# Building a Minibinder Against CheW, One Substitution at a Time

The target is the CheW protein from Alphaproteobacteria; the sequence shown may be one domain of it.

Target sequence: MAGAAAFLVVDVAGTGCAVPREAVREILPLPRLWRPPGVPAALAGFFNLGGGAVPVLDLAALFGLSPGADAGRPMIYRHLLLVGEEAPLALLVDRVTDLVTVAQDCVTPVAAGTALNGCVAAEIRLGERLLHGLDVARILLTEERERLDAQTRAAQDRLAEWAA

Starting binder, a minibinder of 85 residues: EPFELDEKFAEAFRALMEEVSEVRSKGPLSSKYSNEFIDLYIDILRAYERGDGPEFYDAVEKFMELMSKVRKEIRKALRRAKRKR

The predicted pose of the binder on its target:
């Protein structure tokens, strides 16, 4: 029996991507964020989830994609994919359009490359569409993750100061 | 039956999603409800993209019911933690 895999179909600055469902803990609408000065361009900011500061990584910025000058892109289509078990991270995407299950032969592994900052693990065929299957673990290199964790701790300390 | 995606609908949808976000940001989400939240969230988005107003509002109502259930679970857990002091 051929295996099947479930993916969230998302849009990142006009680029069709697929994120493994099992990597996503939750989907949230984009809340109000705060953004400390001096953070990398890919860090959209932080939000409070149950008393913990969660960093938000802008996938379009991370992948070097330019969003179109699209005055019609409503805020209701911008969403967060909550990932990570020990140190939660939110991935900002422009749209979440579907949840699909595809047959294994529709998933073609790709060799390591530079497309989308090296975060493509496979090409996903969905009917006549081809989607970039993202590897969530690859989205953050160890070096970049360490910088993000330090920035998150600083944001968490600020959040705790307000709660006192 | 499709409904027009006009400015009033877009405003109502944004206000609803802001309310949902505010409710979820006030407490931790239970992992045991994660799949249900994701499924309902996708139902909302599918109905919105199709312009299906009745299905959109049905999905939103179910989402809000789940949020209410989760709020009750959080409240119960906090009372239990207080008594064990």
């Amino acid at each position: 029996m051929a295996g099947a895999a479930a993916f969230l179909v998302v849009d990142v600055a006009g680029t069709g991507c697929a994120v493994p469902r099992e990597a996503v803990r939750e989907i949230l609408p984009l809340p109000r964020l705060w953004r400390p000065p001096g953070v990398p361009a890919a860090l959209a900011g932080f939000f409070n989830l149950g008393g913990g500061a969660v960093p938000v990584l802008d996938l379009a910025a991370l992948f070097g994609l330019s969003p179109g000058a699209d005055a019609g892109r409503p805020m209701i289509y911008r969403h967060l994919l909550l990932v990570g078990e020990e140190a939660p991270l939110a991935l900002l995407v422009d749209r979440v359009t579907d949840l699909v299950t595809v047959a294994q032969d529709c998933v073609t592994p790709v060799a390591a490359g530079t497309a989308l900052n090296g975060c493509v693990a496979a090409e996903i065929r969905l009917g006549e569409r081809l989607l970039h299957g993202l590897d969530v673990a690859r989205i953050l290199l160890t070096e970049e993750r360490e910088r993000l964790d330090a920035q998150t701790r600083a944001a968490q300390d600020r959040l705790a100061e307000w709660a006192a | 039956e499709p409904f027009e995606l006009d400015e009033k609908f877009a405003e109502a949808f944004r206000a609803l999603m802001e309310e949902v976000s505010e409710v979820r940001s006030k407490g931790p989400l239970s992992s045991k409800y994660s799949n249900e939240f994701i499924d309902l969230y996708i139902d909302i988005l599918r109905a919105y993209e199709r312009g299906d107003g009745p299905e959109f509002y049905d999905a939103v109502e179910k989402f809000m019911e789940l949020m209410s259930k989760v709020r009750k679970e959080i409240r119960k857990a906090l009372r239990r933690a207080k008594r064990k002091r």

Every structure and every verdict on binding below was computed, not measured in a laboratory.

## Trial 1: I42H

Ile42 sits on the binder's second helix. In the starting design it nestled against the target's Leu8, Ile27, Asp98 and Leu99, a mostly greasy patch built from strands. The substitution put histidine there.

It seems that I42H, when placed in the starting design, is strongly unfavorable to predicted binding. The model could no longer settle on a trustworthy arrangement of the two proteins, so there are no new contacts to read. A likely reason is that histidine is more polar than isoleucine and suits a greasy patch less well. The starting design remained the running best.

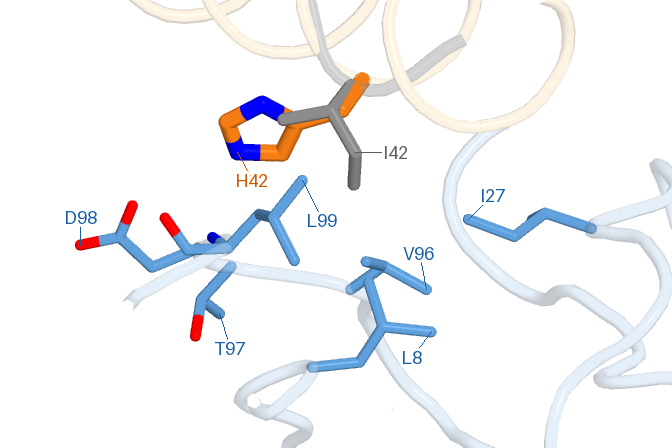
Close-up of I42H with target residues Leu8, Ile27, Val96, Thr97, Asp98 and Leu99; the old side chain is gray, the new one orange and the target's residues blue. Here and below, any dashes link polar atoms that lie close in one sampled model; a bond that most other predictions lack is treated as absent in the text.

## Trial 2: L45A

Leu45, one turn further along the same helix, rested on the target's His79 and Val96. Alanine keeps the greasy character but removes most of the side chain.

With L45A in place, predicted binding stayed about level. The binder shifted in its modelled pose, and Ala45 now touched the target's Thr97. Elsewhere, the backbone of the binder's Arg24 gained a hydrogen bond with the backbone of the target's Gly50, and the binder's Glu49 settled against Thr97. These gains may have offset the lost bulk. The substitution was not carried forward.

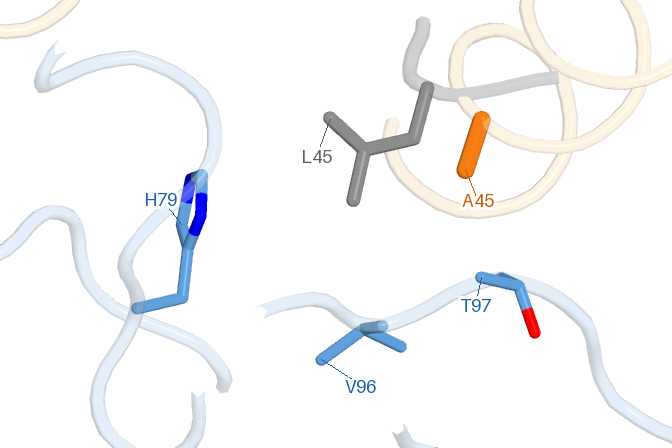
Close-up of L45A with target residues His79, Val96 and Thr97.

## Trial 3: N35H

Asn35, near the start of the second helix, made two kinds of hydrogen bond to the target's Arg21: one from its backbone and one from its side chain. The substitution brought in histidine.

In comparison to the running best, the binder carrying N35H showed essentially no change in predicted affinity for the target. The backbone hydrogen bond survived, while the histidine side chain lay against Arg21 instead of hydrogen bonding to it. The retained bond and the new contact may together have made up for the one that was lost. The running best stayed as it was.

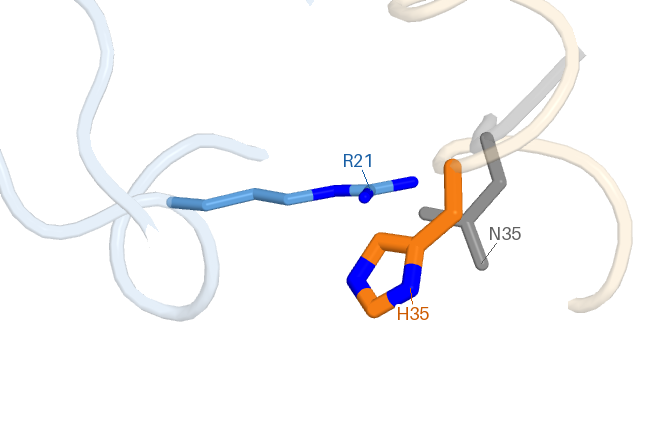
Close-up of N35H with target residue Arg21.

## Trial 4: F37E

Phe37, also on the second helix, only grazed the target's Glu26. Glutamate replaced this large aromatic ring with a negative charge.

The F37E change was roughly neutral for predicted binding. It placed two negative charges near each other, Glu37 on the binder and Glu26 on the target, which would ordinarily be unwelcome. Since the phenylalanine had contributed so little contact, there was probably not much to lose. The substitution was not kept.

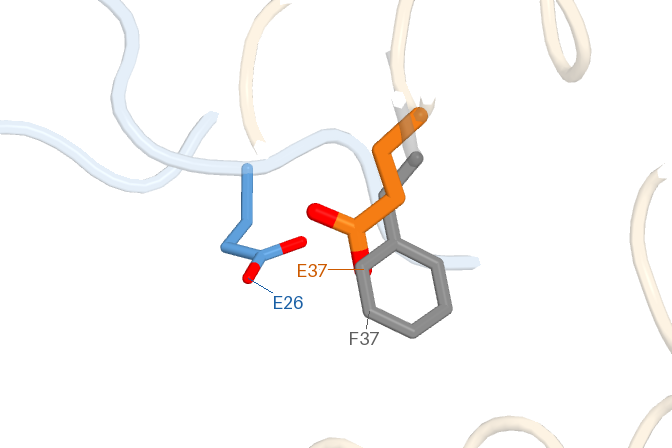
Close-up of F37E with target residue Glu26.

## Trial 5: L29F

Leu29 lies in the loop between the helices and had no lasting contact with the target. Phenylalanine offered a larger, aromatic side chain at the same spot.

The model suggested that L29F leaves affinity for the target about where it was. The new ring did reach the target's Glu26, but a greasy ring gains little from a charged neighbor, which may be why the extra contact brought no clear benefit. The running best was unchanged.

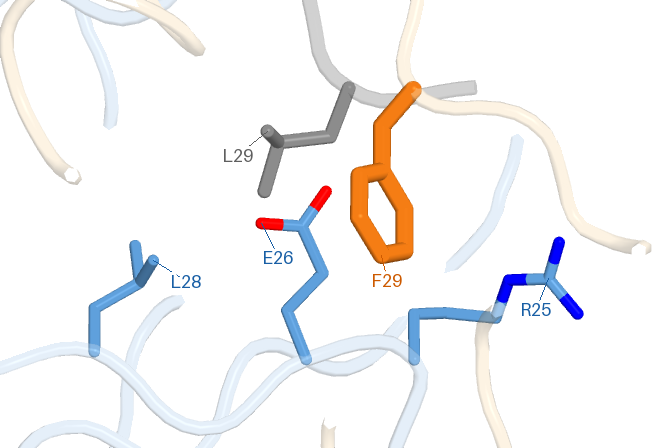
Close-up of L29F with target residues Arg25, Glu26 and Leu28.

## Trial 6: Y41F

Tyr41, on the second helix, lay against the target's Ile27, Pro29 and His79, and also hydrogen bonded to His79. Phenylalanine has the same ring without the hydroxyl group.

It seems that Y41F, when placed in the running best, is unfavorable to binding, according to the prediction. Phe41 kept all three packing contacts but lost the hydrogen bond to His79, the likeliest source of the decline. New contacts from the binder's Arg24, to the target's Leu49 and to the backbone of Gly50, did not make up for it. The substitution was dropped.

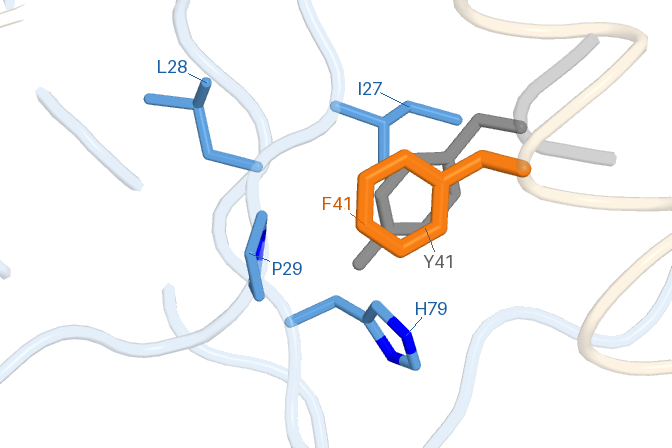
Close-up of Y41F with target residues Ile27, Leu28, Pro29 and His79.

## Trial 7: I42K

This trial returned to Ile42, still seated against the target's Leu8, Ile27, Asp98 and Leu99. This time the replacement was lysine, long and positively charged.

With I42K in place, predicted binding fell sharply. Once more the model found no arrangement it could trust, so the lysine's contacts cannot be described. As with histidine, the probable problem is a polar side chain where the target presents mainly greasy ones. Isoleucine stayed.

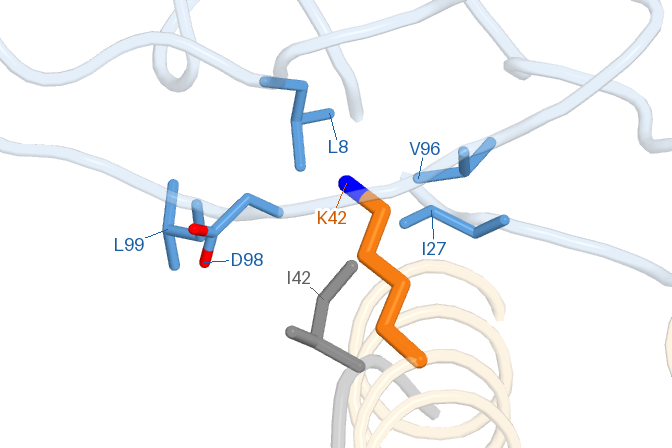
Close-up of I42K, laid onto the earlier design's pose, with target residues Leu8, Ile27, Val96, Asp98 and Leu99.

## Trial 8: M17I

Met17 sits on the binder's first helix, where it made only glancing contact with the target's Pro29. Isoleucine is also greasy, but branched and more compact.

In comparison to the running best, the binder carrying M17I showed no real change in predicted affinity for the target. Ile17 made firmer contact with Pro29 and reached Tyr77. Glu49 also gained a contact with Thr97, while Ile42 lost its contact with Asp98. The contacts do not explain why the improved packing brought no benefit. Met17 was retained.

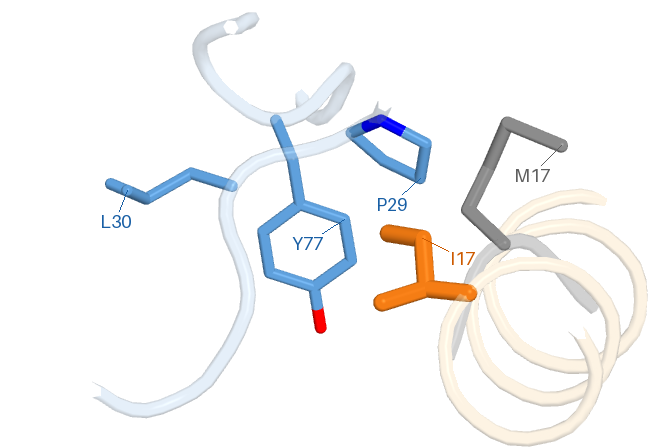
Close-up of M17I with target residues Pro29, Leu30 and Tyr77.

## Trial 9: M17Q

The same position was tried again, with Met17 still only brushing Pro29. Glutamine is similar in length to methionine but carries a polar amide.

The M17Q change helped predicted binding. Gln17 lay against Pro29, and its side chain hydrogen bonded to the backbone of the target's Leu30, an interaction isoleucine could not offer. That may account for the gain, although the whole pose shifted too: Val20 met Pro29, Arg24 met Leu49 and paired backbone to backbone with Gly50, and Ile42 lost its contact with Asp98. M17Q was carried forward into a new running best.

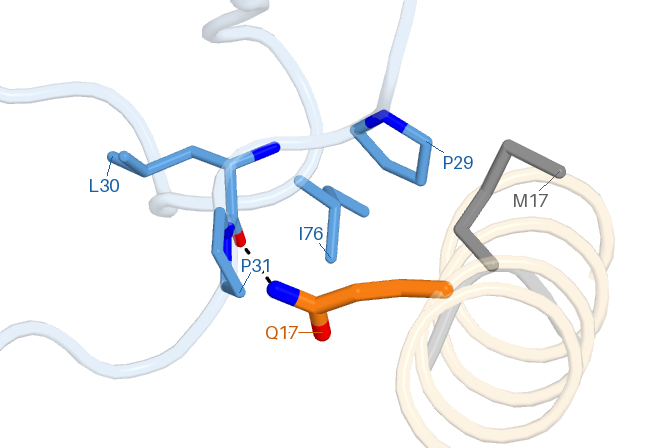
Close-up of M17Q with target residues Pro29, Leu30, Pro31 and Ile76.

## Trial 10: N35W

In the new running best, Asn35 held the target's Arg21 through a side-chain hydrogen bond. Tryptophan replaced it with a far bulkier aromatic group.

The model suggested that N35W leaves affinity for the target much lower than before. Trp35 lay against Arg21 but without the hydrogen bond. Two contacts elsewhere disappeared: the hydrogen bond from Ser25's backbone to the target's Asn48, and Glu49's contact with Thr97. Histidine had been tolerated here in the earlier background, so tryptophan's greater size is a plausible culprit. Asn35 stayed.

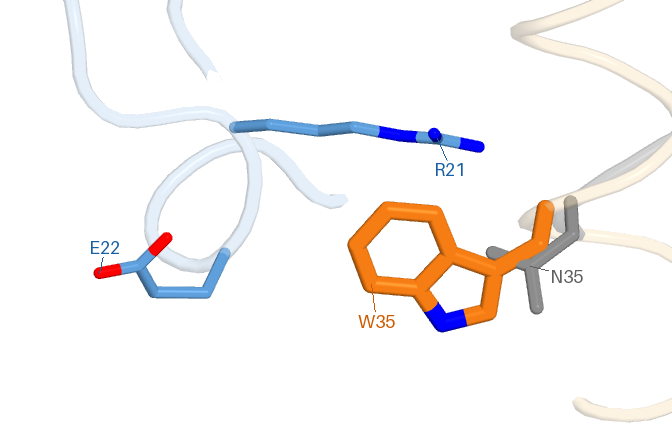
Close-up of N35W with target residues Arg21 and Glu22.

## Trial 11: I38D

Ile38, on the second helix, packed against the target's Arg21, Glu26 and Ile27. Aspartate is smaller and negatively charged.

It seems that I38D, when placed in the running best, is unfavorable to binding in the model's estimate. Asp38 only skimmed Arg21, Arg25, Glu26 and Ile27. Gln17 lost its hydrogen bond to Leu30, and Arg24 exchanged its contacts with Leu49 and Gly50 for ones with Glu26 and Leu28; Arg46 gained packing on Asp98. The loss of greasy packing at position 38 probably mattered most. The running best was unchanged.

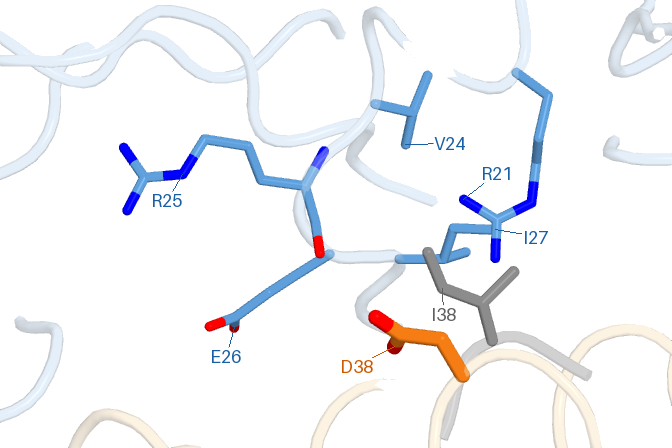
Close-up of I38D with target residues Arg21, Val24, Arg25, Glu26 and Ile27.

## Trial 12: R14L

Arg14, on the first helix, made only slight contact with the target's Ile76. Leucine removed its positive charge.

With R14L in place, predicted binding stayed about level. Leu14 had no lasting contact with the target, and two contacts elsewhere went missing: Ile38 with Arg21, and Glu49 with Thr97. Arg14 had been giving little at the interface, which fits the small effect. It was retained.

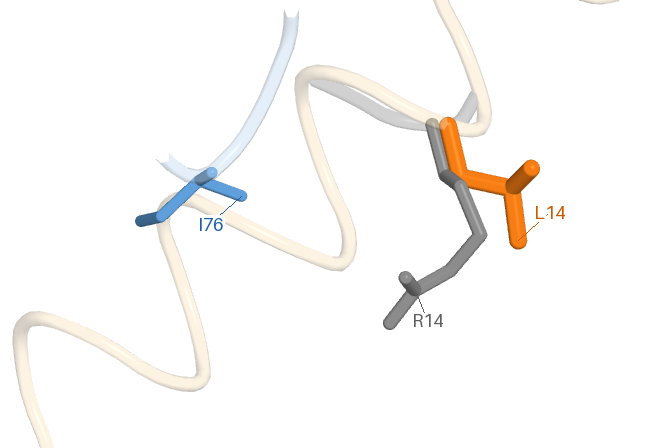
Close-up of R14L with target residue Ile76.

## Trial 13: S21I

Ser21, on the first helix, scarcely met the target's Pro31. Isoleucine replaced this small polar residue with a larger greasy one.

In comparison to the running best, the binder carrying S21I showed a gain in predicted affinity for the target. Ile21 packed against both Pro29 and Pro31, a sensible match of greasy surfaces and the likely reason for the gain. Gln17's side-chain hydrogen bond moved from the backbone of Leu30 to that of Ile76, while Tyr41 lost its contact with Pro29 and Leu45 its contact with His79. S21I joined M17Q in the running best.

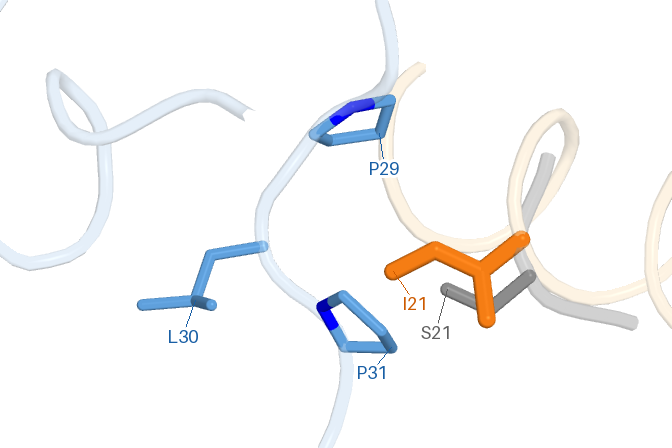
Close-up of S21I with target residues Pro29, Leu30 and Pro31.

## Trial 14: R24H

Arg24, near the end of the first helix, formed a salt bridge with the target's Glu26, packed on Leu28 and Leu49, and paired backbone to backbone with Gly50. Histidine took its place.

The R24H change hurt predicted binding. His24 kept the packing and the backbone pairing, but held Glu26 by a hydrogen bond instead of the salt bridge. That weaker grip on a negative charge probably explains the drop, though Ile38 also lost its contact with Glu26. Arg24 stayed.

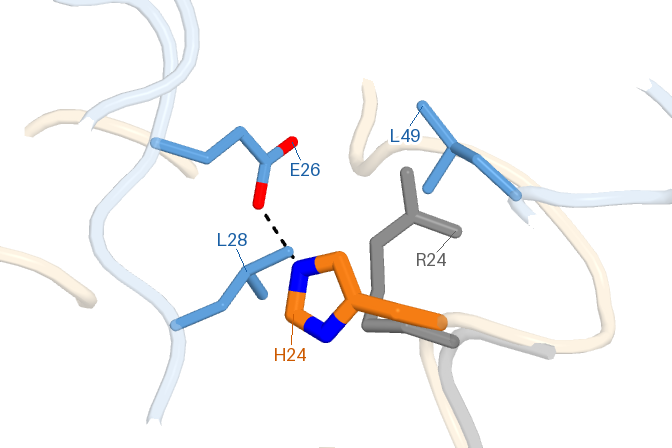
Close-up of R24H with target residues Glu26, Leu28 and Leu49.

## Trial 15: S25Q

Ser25, at the end of the first helix, worked through its backbone, hydrogen bonding to the target's Asn48 and to the backbone of Gly50. Glutamine has a longer polar side chain.

The model suggested that S25Q leaves affinity for the target about where it was. The backbone bond with Gly50 remained, while the one to Asn48 gave way to packing against that residue. That exchange may have come out roughly even. The substitution was not adopted.

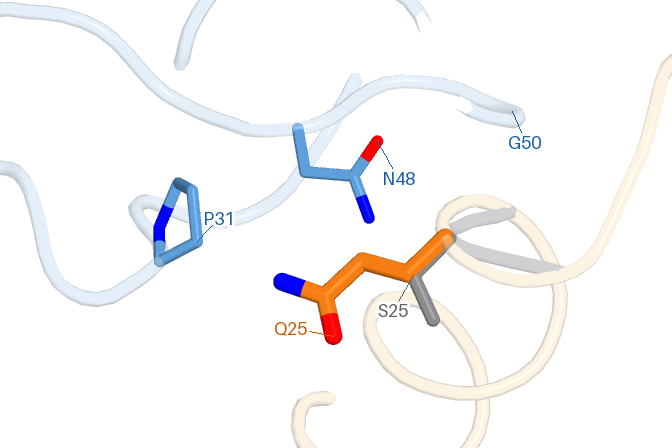
Close-up of S25Q with target residues Pro31, Asn48 and Gly50.

## The final design

The best design overall is the one from trial 13, carrying M17Q and S21I. It is predicted to bind far better than the starting design.

Final binder sequence: EPFELDEKFAEAFRALQEEVIEVRSKGPLSSKYSNEFIDLYIDILRAYERGDGPEFYDAVEKFMELMSKVRKEIRKALRRAKRKR

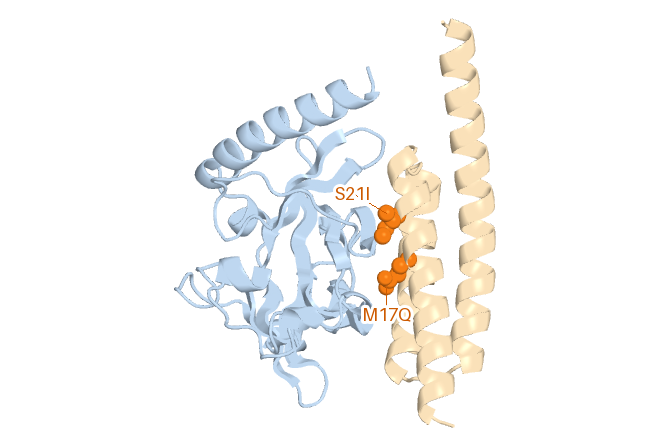
The whole final complex, with the target in pale blue, the binder in pale orange and the side chains that differ from the start, Gln17 and Ile21, as orange spheres.

## What this target wants from a binder

The predictions favor a greasy core on the second helix. Position 42 should stay isoleucine or something similarly greasy, since both histidine and lysine brought large predicted losses against the patch around Leu8, Ile27 and Leu99. Position 38 also appears to want greasy bulk, though only aspartate was tested against it.

Around that core, specific polar partners matter. Position 41 favors tyrosine, whose ring packs on Ile27 while its hydroxyl group allows the hydrogen bond to His79. Position 24 favors arginine, which can form a salt bridge with Glu26. Position 35 suits asparagine beside Arg21; histidine was tolerated, but the bulk of tryptophan is best avoided.

The first helix offered room to improve. Position 21 favors a greasy side chain against Pro29 and Pro31. Position 17 favors glutamine, perhaps because it can hydrogen bond to the target's backbone, though the accompanying shift in pose leaves that reason uncertain.

Positions 14, 25, 29, 37 and 45 tolerated the single changes tried there, so they look less decisive. The salt bridges from Arg46 to Asp98 and from Glu49 to Arg95 persist in the final model, but neither residue was varied, so their importance remains untested.